# Nanobody substitutions against a DUF4440 domain-containing protein

The target is a DUF4440 domain-containing protein from Sphingomonadales.

Target sequence: MTQRAEIIASEERLRSAMLARDIAALDALLCDDALFIDQNGAQISKAADLAMHRSGRLEIASLDYAPDMLVRCYGEAAATCVTAEIRGTFDGAAFSGRFVYSRVWTRGPNGWRVAQAHCSAVPATG

Starting nanobody, numbered sequentially: EVQLVESGGGLVQAGGSLRLSCVASGIDSETSFLAWYRQPPGNERDWVATIMRLLTIEADSVKGRFTVSRDNAKNTLYLQMNSLEPEDTATYYCWDLASDIWGQGTLVTVSS

Co-folded model of the target and the binder:
């Protein structure tokens, strides 16, 4: 399997883990020192991210990626960029949005893990 | 110990704007998520907006009108509220996921 194909499969595992609120899978797919930067420049740790998912307050109903995910491979590292349409609820209140995700993946002993991620919101309808 | 202090509420006419602040102390920035909730008079506390991993989300009822942001250097969460409607009248609360602590609230009244 090509490295590009491995990264695409890892992105799919991450997407599925978020939809299923699979904390063990999320933990396995994130570096322990993973750094998340939101659309406002706020830095969010792996521990904080897992705590939100573990709380059960966030439910992701759909997480749909555009077909043109960019993947760039650099041996032990890779970068991805993908646009996602997200719908869900937080404490029962509905939300939706469109976002561009940029992620850096590194190869670990048990597969690829996210080392850093950043997102920016985009208008859903111009 | 964790303390959250909201400010910026007040009386505003429909169509107006307000900016709320929540100053947090005693939180661990590595594990903190802060969110805005509101409690309309005589009603339950409802989620308004949150900053979480890789996205900022707002309830659909306020999307396009309210914007949440955070200044990590100041441990401050903001809520920019535009195009306010009488239905937005509520006490607005800040909440910290890690400690499950709430602030005292700040009252926003939107007149017709």
């Amino acid at each position: 399997m090509t490295q590009r194909a491995e990264i695409i499969a890892s992105e799919e595992r991450l997407r599925s883990a978020m939809l299923a609120r699979d904390i063990a899978a999320l933990d396995a797919l994130l570096c322990d020192d993973a750094l998340f930067i939101d659309q406002n420049g706020a830095q969010i740790s792996k521990a904080a991210d897992l705590a939100m998912h573990r709380s059960g307050r966030l439910e992701i109903a759909s997480l749909d990626y555009a077909p043109d995910m960019l993947v760039r491979c650099y041996g032990e590292a890779a970068a991805t960029c993908v646009t996602a349409e997200i719908r869900g609820t937080f404490d029962g209140a509905a939300f939706s949005g469109r976002f561009v995700y940029s992620r850096v993946w590194t190869r670990g002993p048990n597969g690829w893990r996210v080392a850093q991620a950043h997102c920016s919101a985009v208008p859903a309808t111009g | 110990e964790v303390q959250l202090v909201e400010s910026g509420g007040g009386l505003v006419q429909a169509g107006g704007s307000l900016r709320l602040s929540c100053v947090a102390s005693g939180i661990d920035s590595e594990t903190s998520f802060l969110a805005w909730y509101r409690q309309p008079p005589g009603n339950e506390r409802d989620w308004v907006a949150t900053i979480m991993r890789l996205l900022t989300i707002e309830a659909d009822s306020v999307k396009g009108r309210f914007t949440v942001s955070r200044d990590n250097a100041k441990n401050t969460l903001y809520l920019q509220m535009n195009s306010l409607e009488p239905e937005d009248t509520a006490t607005y609360y800040c909440w910290d996921l890690a400690s499950d602590i709430w602030g005292q609230g700040t009252l926003v009244t939107v007149s017709s």

All structures and binding outcomes here were computed, and none was measured.

## CDR2 and the CDR3 edge

The first mutant combined M52E, L55Q, L97I and D100I. In the starting template, binder M52 touched target M52 and L58, L55 touched target F99, L97 lay against target A51 and M52, and D100 formed a salt bridge with target R57. Predicted binding was weaker, and no reliable pose emerged. Placing polar groups against nonpolar surfaces may have contributed.

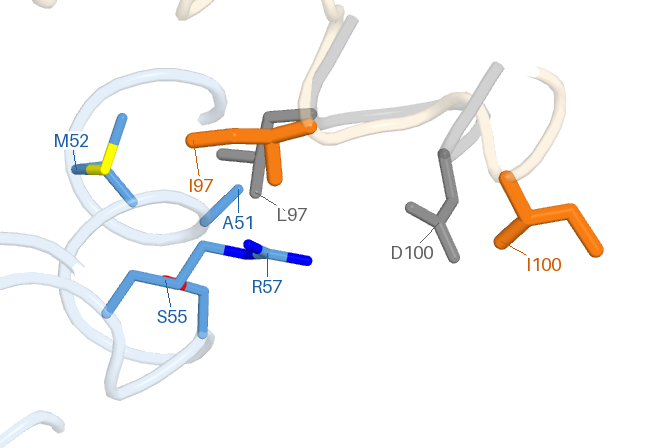
L97I and D100I overlaid on the earlier pose near target A51, M52 and R57, with old side chains gray, new ones orange and target residues blue. These views use one predicted model apiece and draw its polar contacts as dashes; the text goes by what most predictions agree on, which may be fewer bonds.

The next mutant carried E30N, F33L, L55F and D100S. Binder E30 had a backbone hydrogen bond to target S45, and F33 touched target I44, A48 and M52. Predicted affinity was about the same, so the template stayed. N30 and L33 kept those partners, while F55 reached target I86 and Y101 besides F99. S100 gave up the salt bridge, which was either dispensable or offset by the added packing.

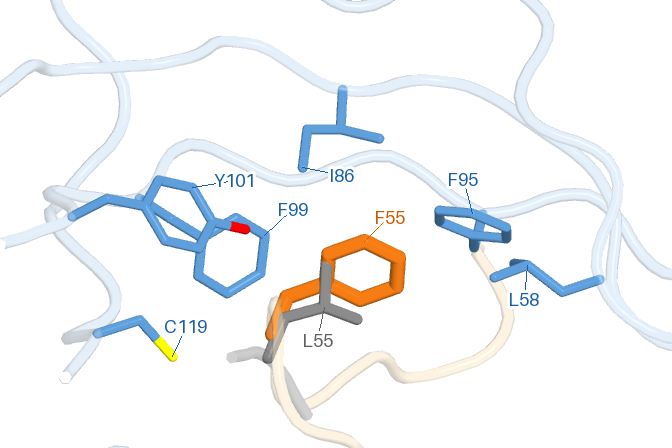
L55F beside target I86, F99 and Y101.

L55M, T56A and D100N followed, again changing the contacts with target F99 and R57 and replacing a threonine hydrogen-bonded to target Q39. The combination was predicted to strengthen binding and became the template. M55 spanned target I86, F99 and Y101, A56 still touched Q39, and N100 only grazed R57. Binder R53 gained a hydrogen bond to target H53. Flexible methionine plausibly suited the hydrophobic patch, though its contribution was not isolated.

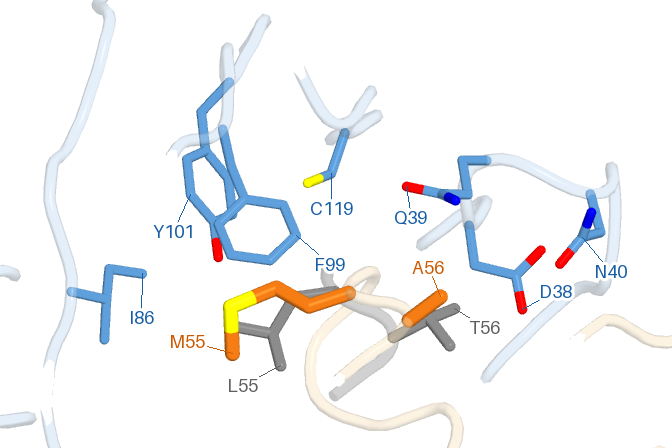
L55M and T56A near target Q39, I86, F99 and Y101.

R53K was tried alone. In this template the arginine touched target M18, H53 and L58, with hydrogen bonds to H53 and, through the backbone, Y101. Predicted binding was much stronger, and the lysine was carried forward. It preserved those contacts and formed a salt bridge with target D49, while binder L54 and A56 gained backbone hydrogen bonds to target Q39. The slimmer side chain probably let the loop settle better.

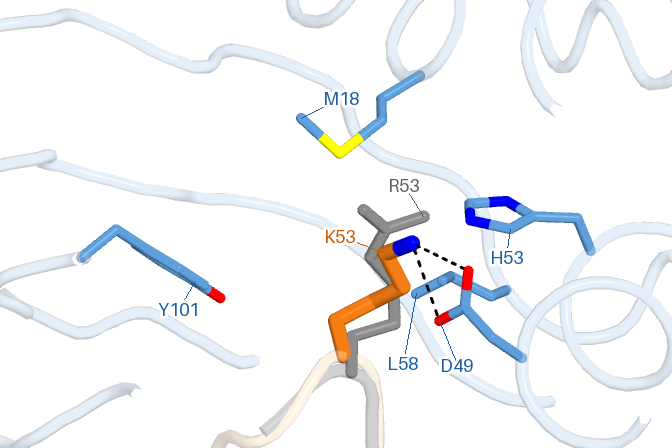
R53K among target M18, D49, H53 and Y101.

The next substitutions were F33V, I51L, A56Y and W95Y. In that order, the old residues touched target M52 and F90, D38, Q39, and R57. Together they were predicted to destabilize the complex greatly. Without a trustworthy pose the cause remained unclear, although tyrosine may have crowded the space beside Q39.

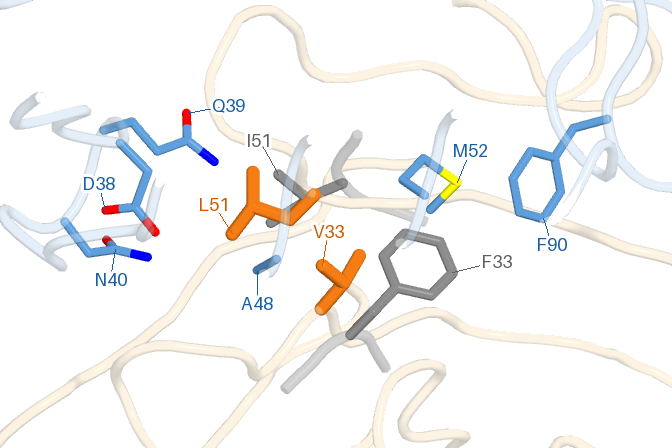
F33V and I51L near target D38, M52 and F90.

## The CDR2 tip and its flanks

Another mutant combined E30D, K53S, L54G and I57L. Binder E30 bonded to target S45, K53 paired with target D49, L54 filled a site including target F36, I37 and D38, and I57 touched target F95 and F99. Predicted affinity was much higher, making this the template. S53 touched target F36, hydrogen-bonded to D49 and made backbone hydrogen bonds to D49 and Y101. G54 only brushed its surroundings, while D30 and L57 kept their partners. A compact tip may have seated the backbone better, but no substitution could be credited individually.

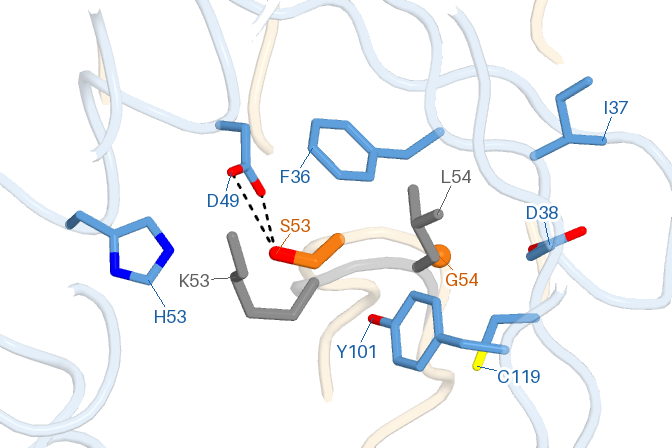
K53S and L54G near target F36, D38, D49 and Y101.

G54W then replaced the glycine, which lay loosely against target F36 through Q39, Y101 and C119. This was predicted to be very harmful. Tryptophan contacted target F36, D38, Y101 and C119, but binder S53 lost its backbone hydrogen bonds. The rigid ring probably displaced the loop at a cost its packing could not repay.

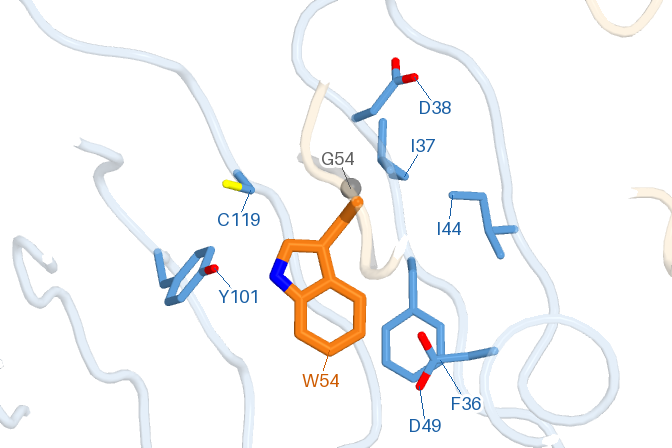
G54W beside target F36, D38, Y101 and C119.

T31K, T50D and L57F came next. Binder T31 skimmed target S45 and A48, T50 touched target F90, and L57 rested on target F95 and F99. Predicted binding was far weaker, with no dependable pose. One possible cause was the aspartate, since a carboxylate beside a phenyl ring sheds water without gaining a polar partner.

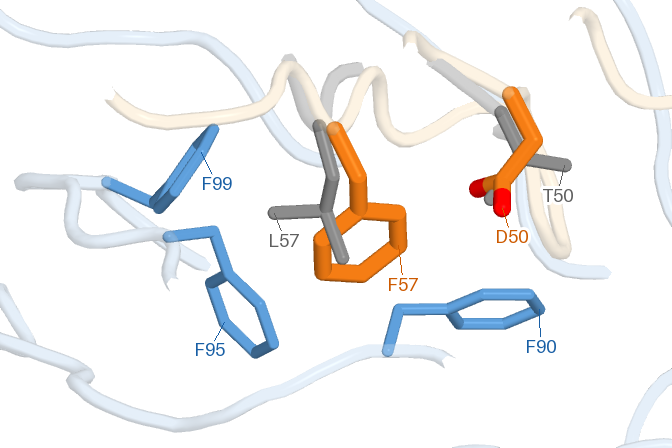
L57F and T50D overlaid on the earlier pose near target F90, F95 and F99.

The following mutant carried D30F, M52F, G54K and W95F. Besides the glycine, it replaced binder D30 at target S45, M52 against target M52, H53 and L58, and W95 against target R57. The set was predicted to be harmless but no improvement, and was not kept. F30 added contacts with target L35, Q43 and I44, and F52 reached target F90, whereas F95 scarcely met R57. K54 contacted target F36 and Y101 but approached the like charge of R103, and binder S53 again lost its backbone hydrogen bonds. Gains and losses may have cancelled, so glycine was not essential in every setting.

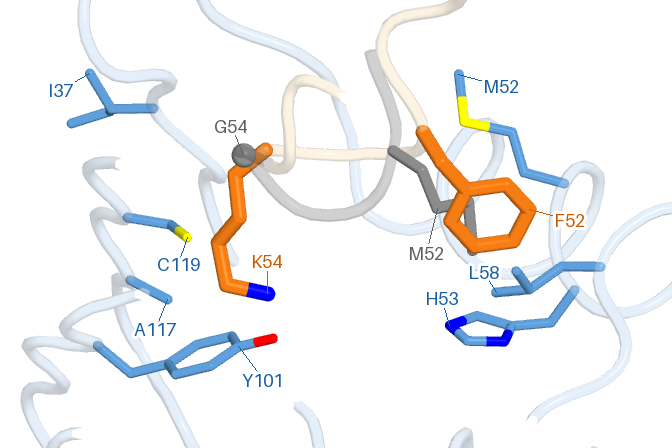
G54K and M52F near target M52, H53, L58 and Y101.

T50E alone changed the threonine touching target F90. It was predicted to weaken binding sharply. The glutamate left F90 and only grazed target S45, while binder D30 lost its bond to S45 and Y37 lost its packing against target D91. As with the aspartate mutant, this suggested that the position tolerated negative charge poorly.

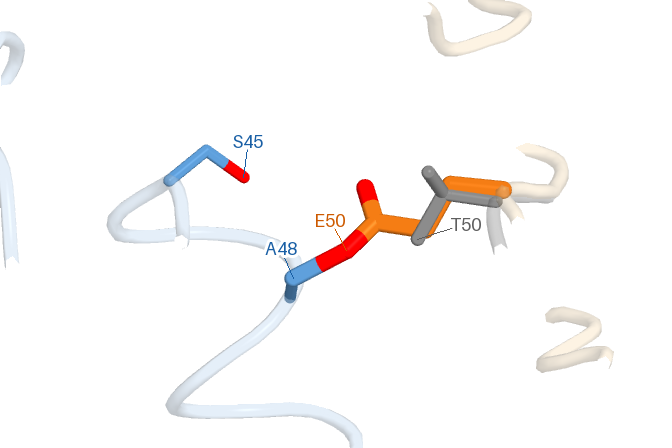
T50E near target S45 and A48, with the old binder overlaid on the new pose.

## The loops around target F36, D49 and M52

F33A, I51T, S53N and G54D were tried together. Binder F33 touched target M52, I51 touched target D38 and I44, and the serine and glycine formed the tip by target F36 and D49. Predicted affinity was much lower. A33 and T51 made only faint contact, N53 kept a backbone hydrogen bond to D49 but not Y101, and D54 lay against target F36 and Y101. Lost packing and a charge among aromatic rings were both plausible causes.

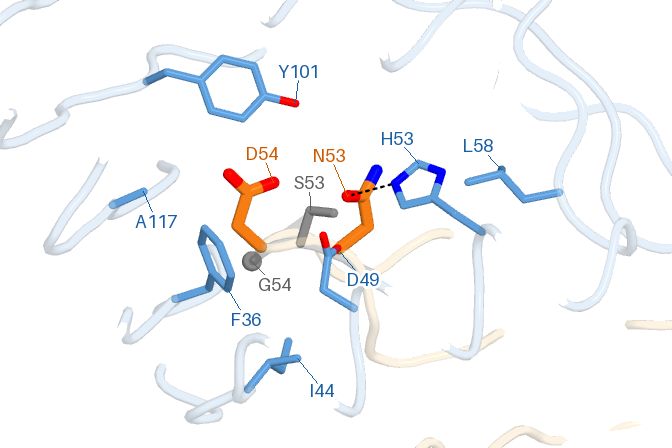
S53N and G54D near target F36, D49 and Y101.

T50W, S53L and L97W enlarged residues that contacted, respectively, target F90, the F36 and D49 site, and A51 and M52. The mutant was predicted to destabilize the complex severely and could not be placed with confidence. The added bulk may not have fitted, and leucine could not supply serine's side-chain hydrogen bond.

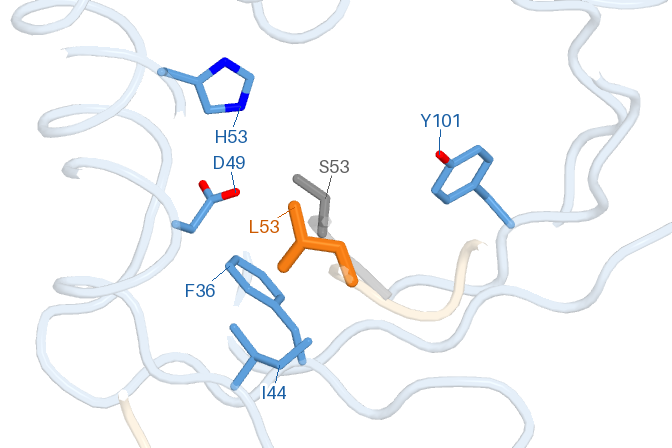
S53L near target F36, D49 and Y101.

The next mutant combined S32G, F33P and S53K. Binder S32 brushed target A48, F33 touched target M52, and S53 bonded to target D49 and Y101. Predicted binding was weaker. K53 regained the D49 salt bridge and P33 touched target A48 and M52, but binder D30 lost its bond to target S45. Because lysine had been favorable earlier, altered CDR1 geometry was as plausible a cause as losing the serine.

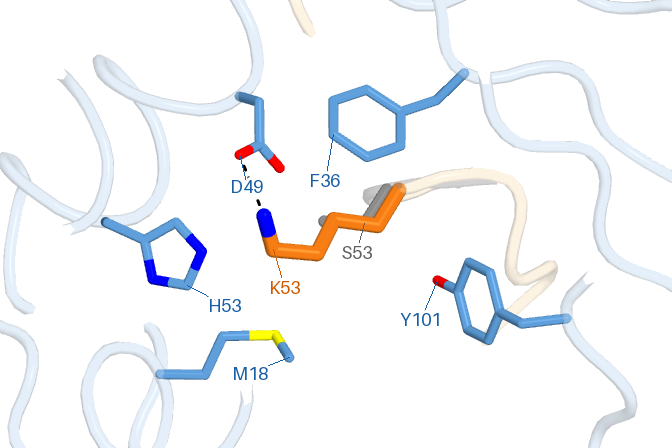
S53K among target M18, F36, D49, H53 and Y101.

D30H, S53P, G54F and L97G changed the residue at target S45, the tip, and the leucine against target A51 and M52. The combination was predicted to be very harmful. H30 still bonded to S45, and F54 contacted target M18, F36 and Y101. However, P53 made no hydrogen bonds to the target and G97 had no lasting contact. Proline lacks both a hydroxyl and a backbone NH, which may explain part of the loss.

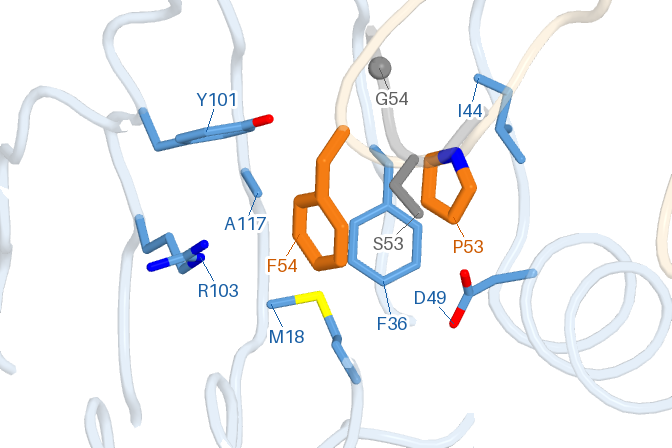
G54F and S53P near target M18, F36, D49 and Y101.

T31S, S53A and G54S made small changes beside target S45 and A48 and at the tip by target F36 and D49. Predicted affinity was far lower. S31 remained peripheral, S54 touched target D38 and C119, and A53 lost the serine's hydrogen bonds. The tip apparently needed more than small size, perhaps a polar partner for D49 or glycine's backbone freedom.

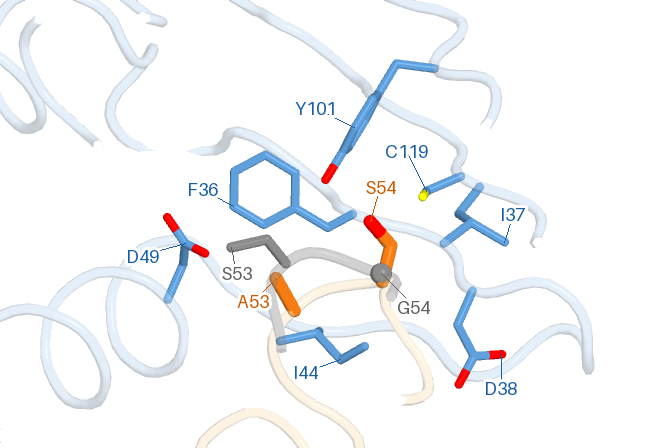
G54S and S53A near target D38, D49 and C119.

## The patch at target F95 and F99

L57I restored the starting residue where leucine touched target F95 and F99. Predicted binding was essentially unchanged, and the template kept leucine. Isoleucine met the same rings, suggesting that either isomer suited them and that I57L had added little earlier.

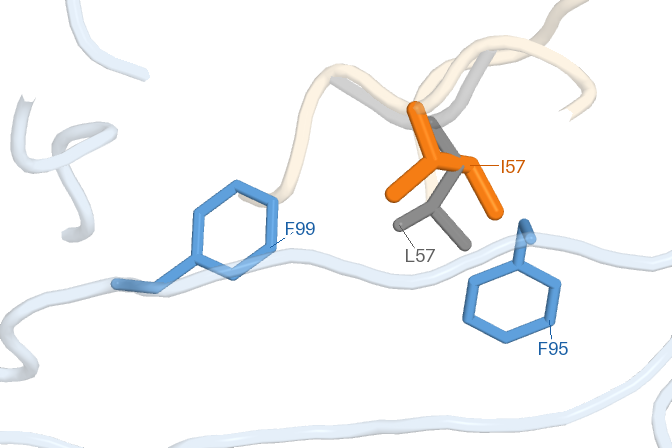
L57I beside target F95 and F99.

## What this target wants from a binder

The best design carried E30D, R53S, L54G, L55M, T56A, I57L and D100N, and its predicted binding was much stronger than that of the starting nanobody.

Final sequence: EVQLVESGGGLVQAGGSLRLSCVASGIDSDTSFLAWYRQPPGNERDWVATIMSGMALEADSVKGRFTVSRDNAKNTLYLQMNSLEPEDTATYYCWDLASNIWGQGTLVTVSS

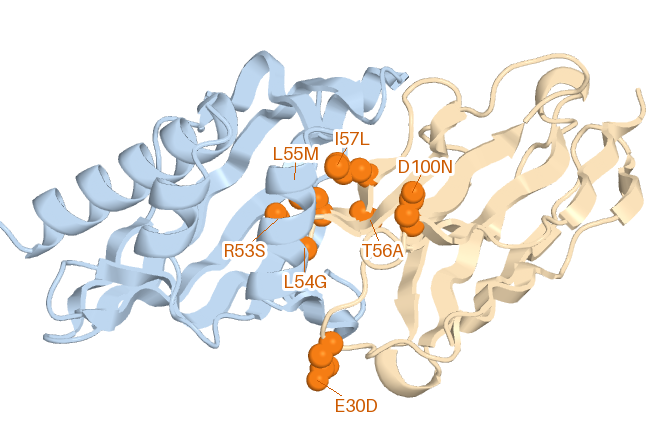
The whole final complex, with the target pale blue, the binder pale orange and side chains that differ from the start as orange spheres.

The predictions favor a CDR2 tip with a polar residue at binder position 53 that can bond to target D49, and serine followed by glycine fared best. Around it they favor hydrophobic side chains: binder M55 against target I86, F99 and Y101, leucine or isoleucine at 57 against target F95 and F99, and M52 against target M52 and L58. Binder T50, small and uncharged, suits target F90.

Binder F33, I51, W95 and L97 supply further packing. The untested framework residues Y37, W47, D60 and K63 hold the target stretch from F90 to S96. Position 30 reaches target S45 through backbone bonding and appears tolerant, and the salt bridge from position 100 appears unnecessary.

The predictions most clearly disfavor glutamate at 50 and tryptophan at 54. Aspartate at 50 and nonpolar residues at 53 also look risky, although they were tried only in combinations.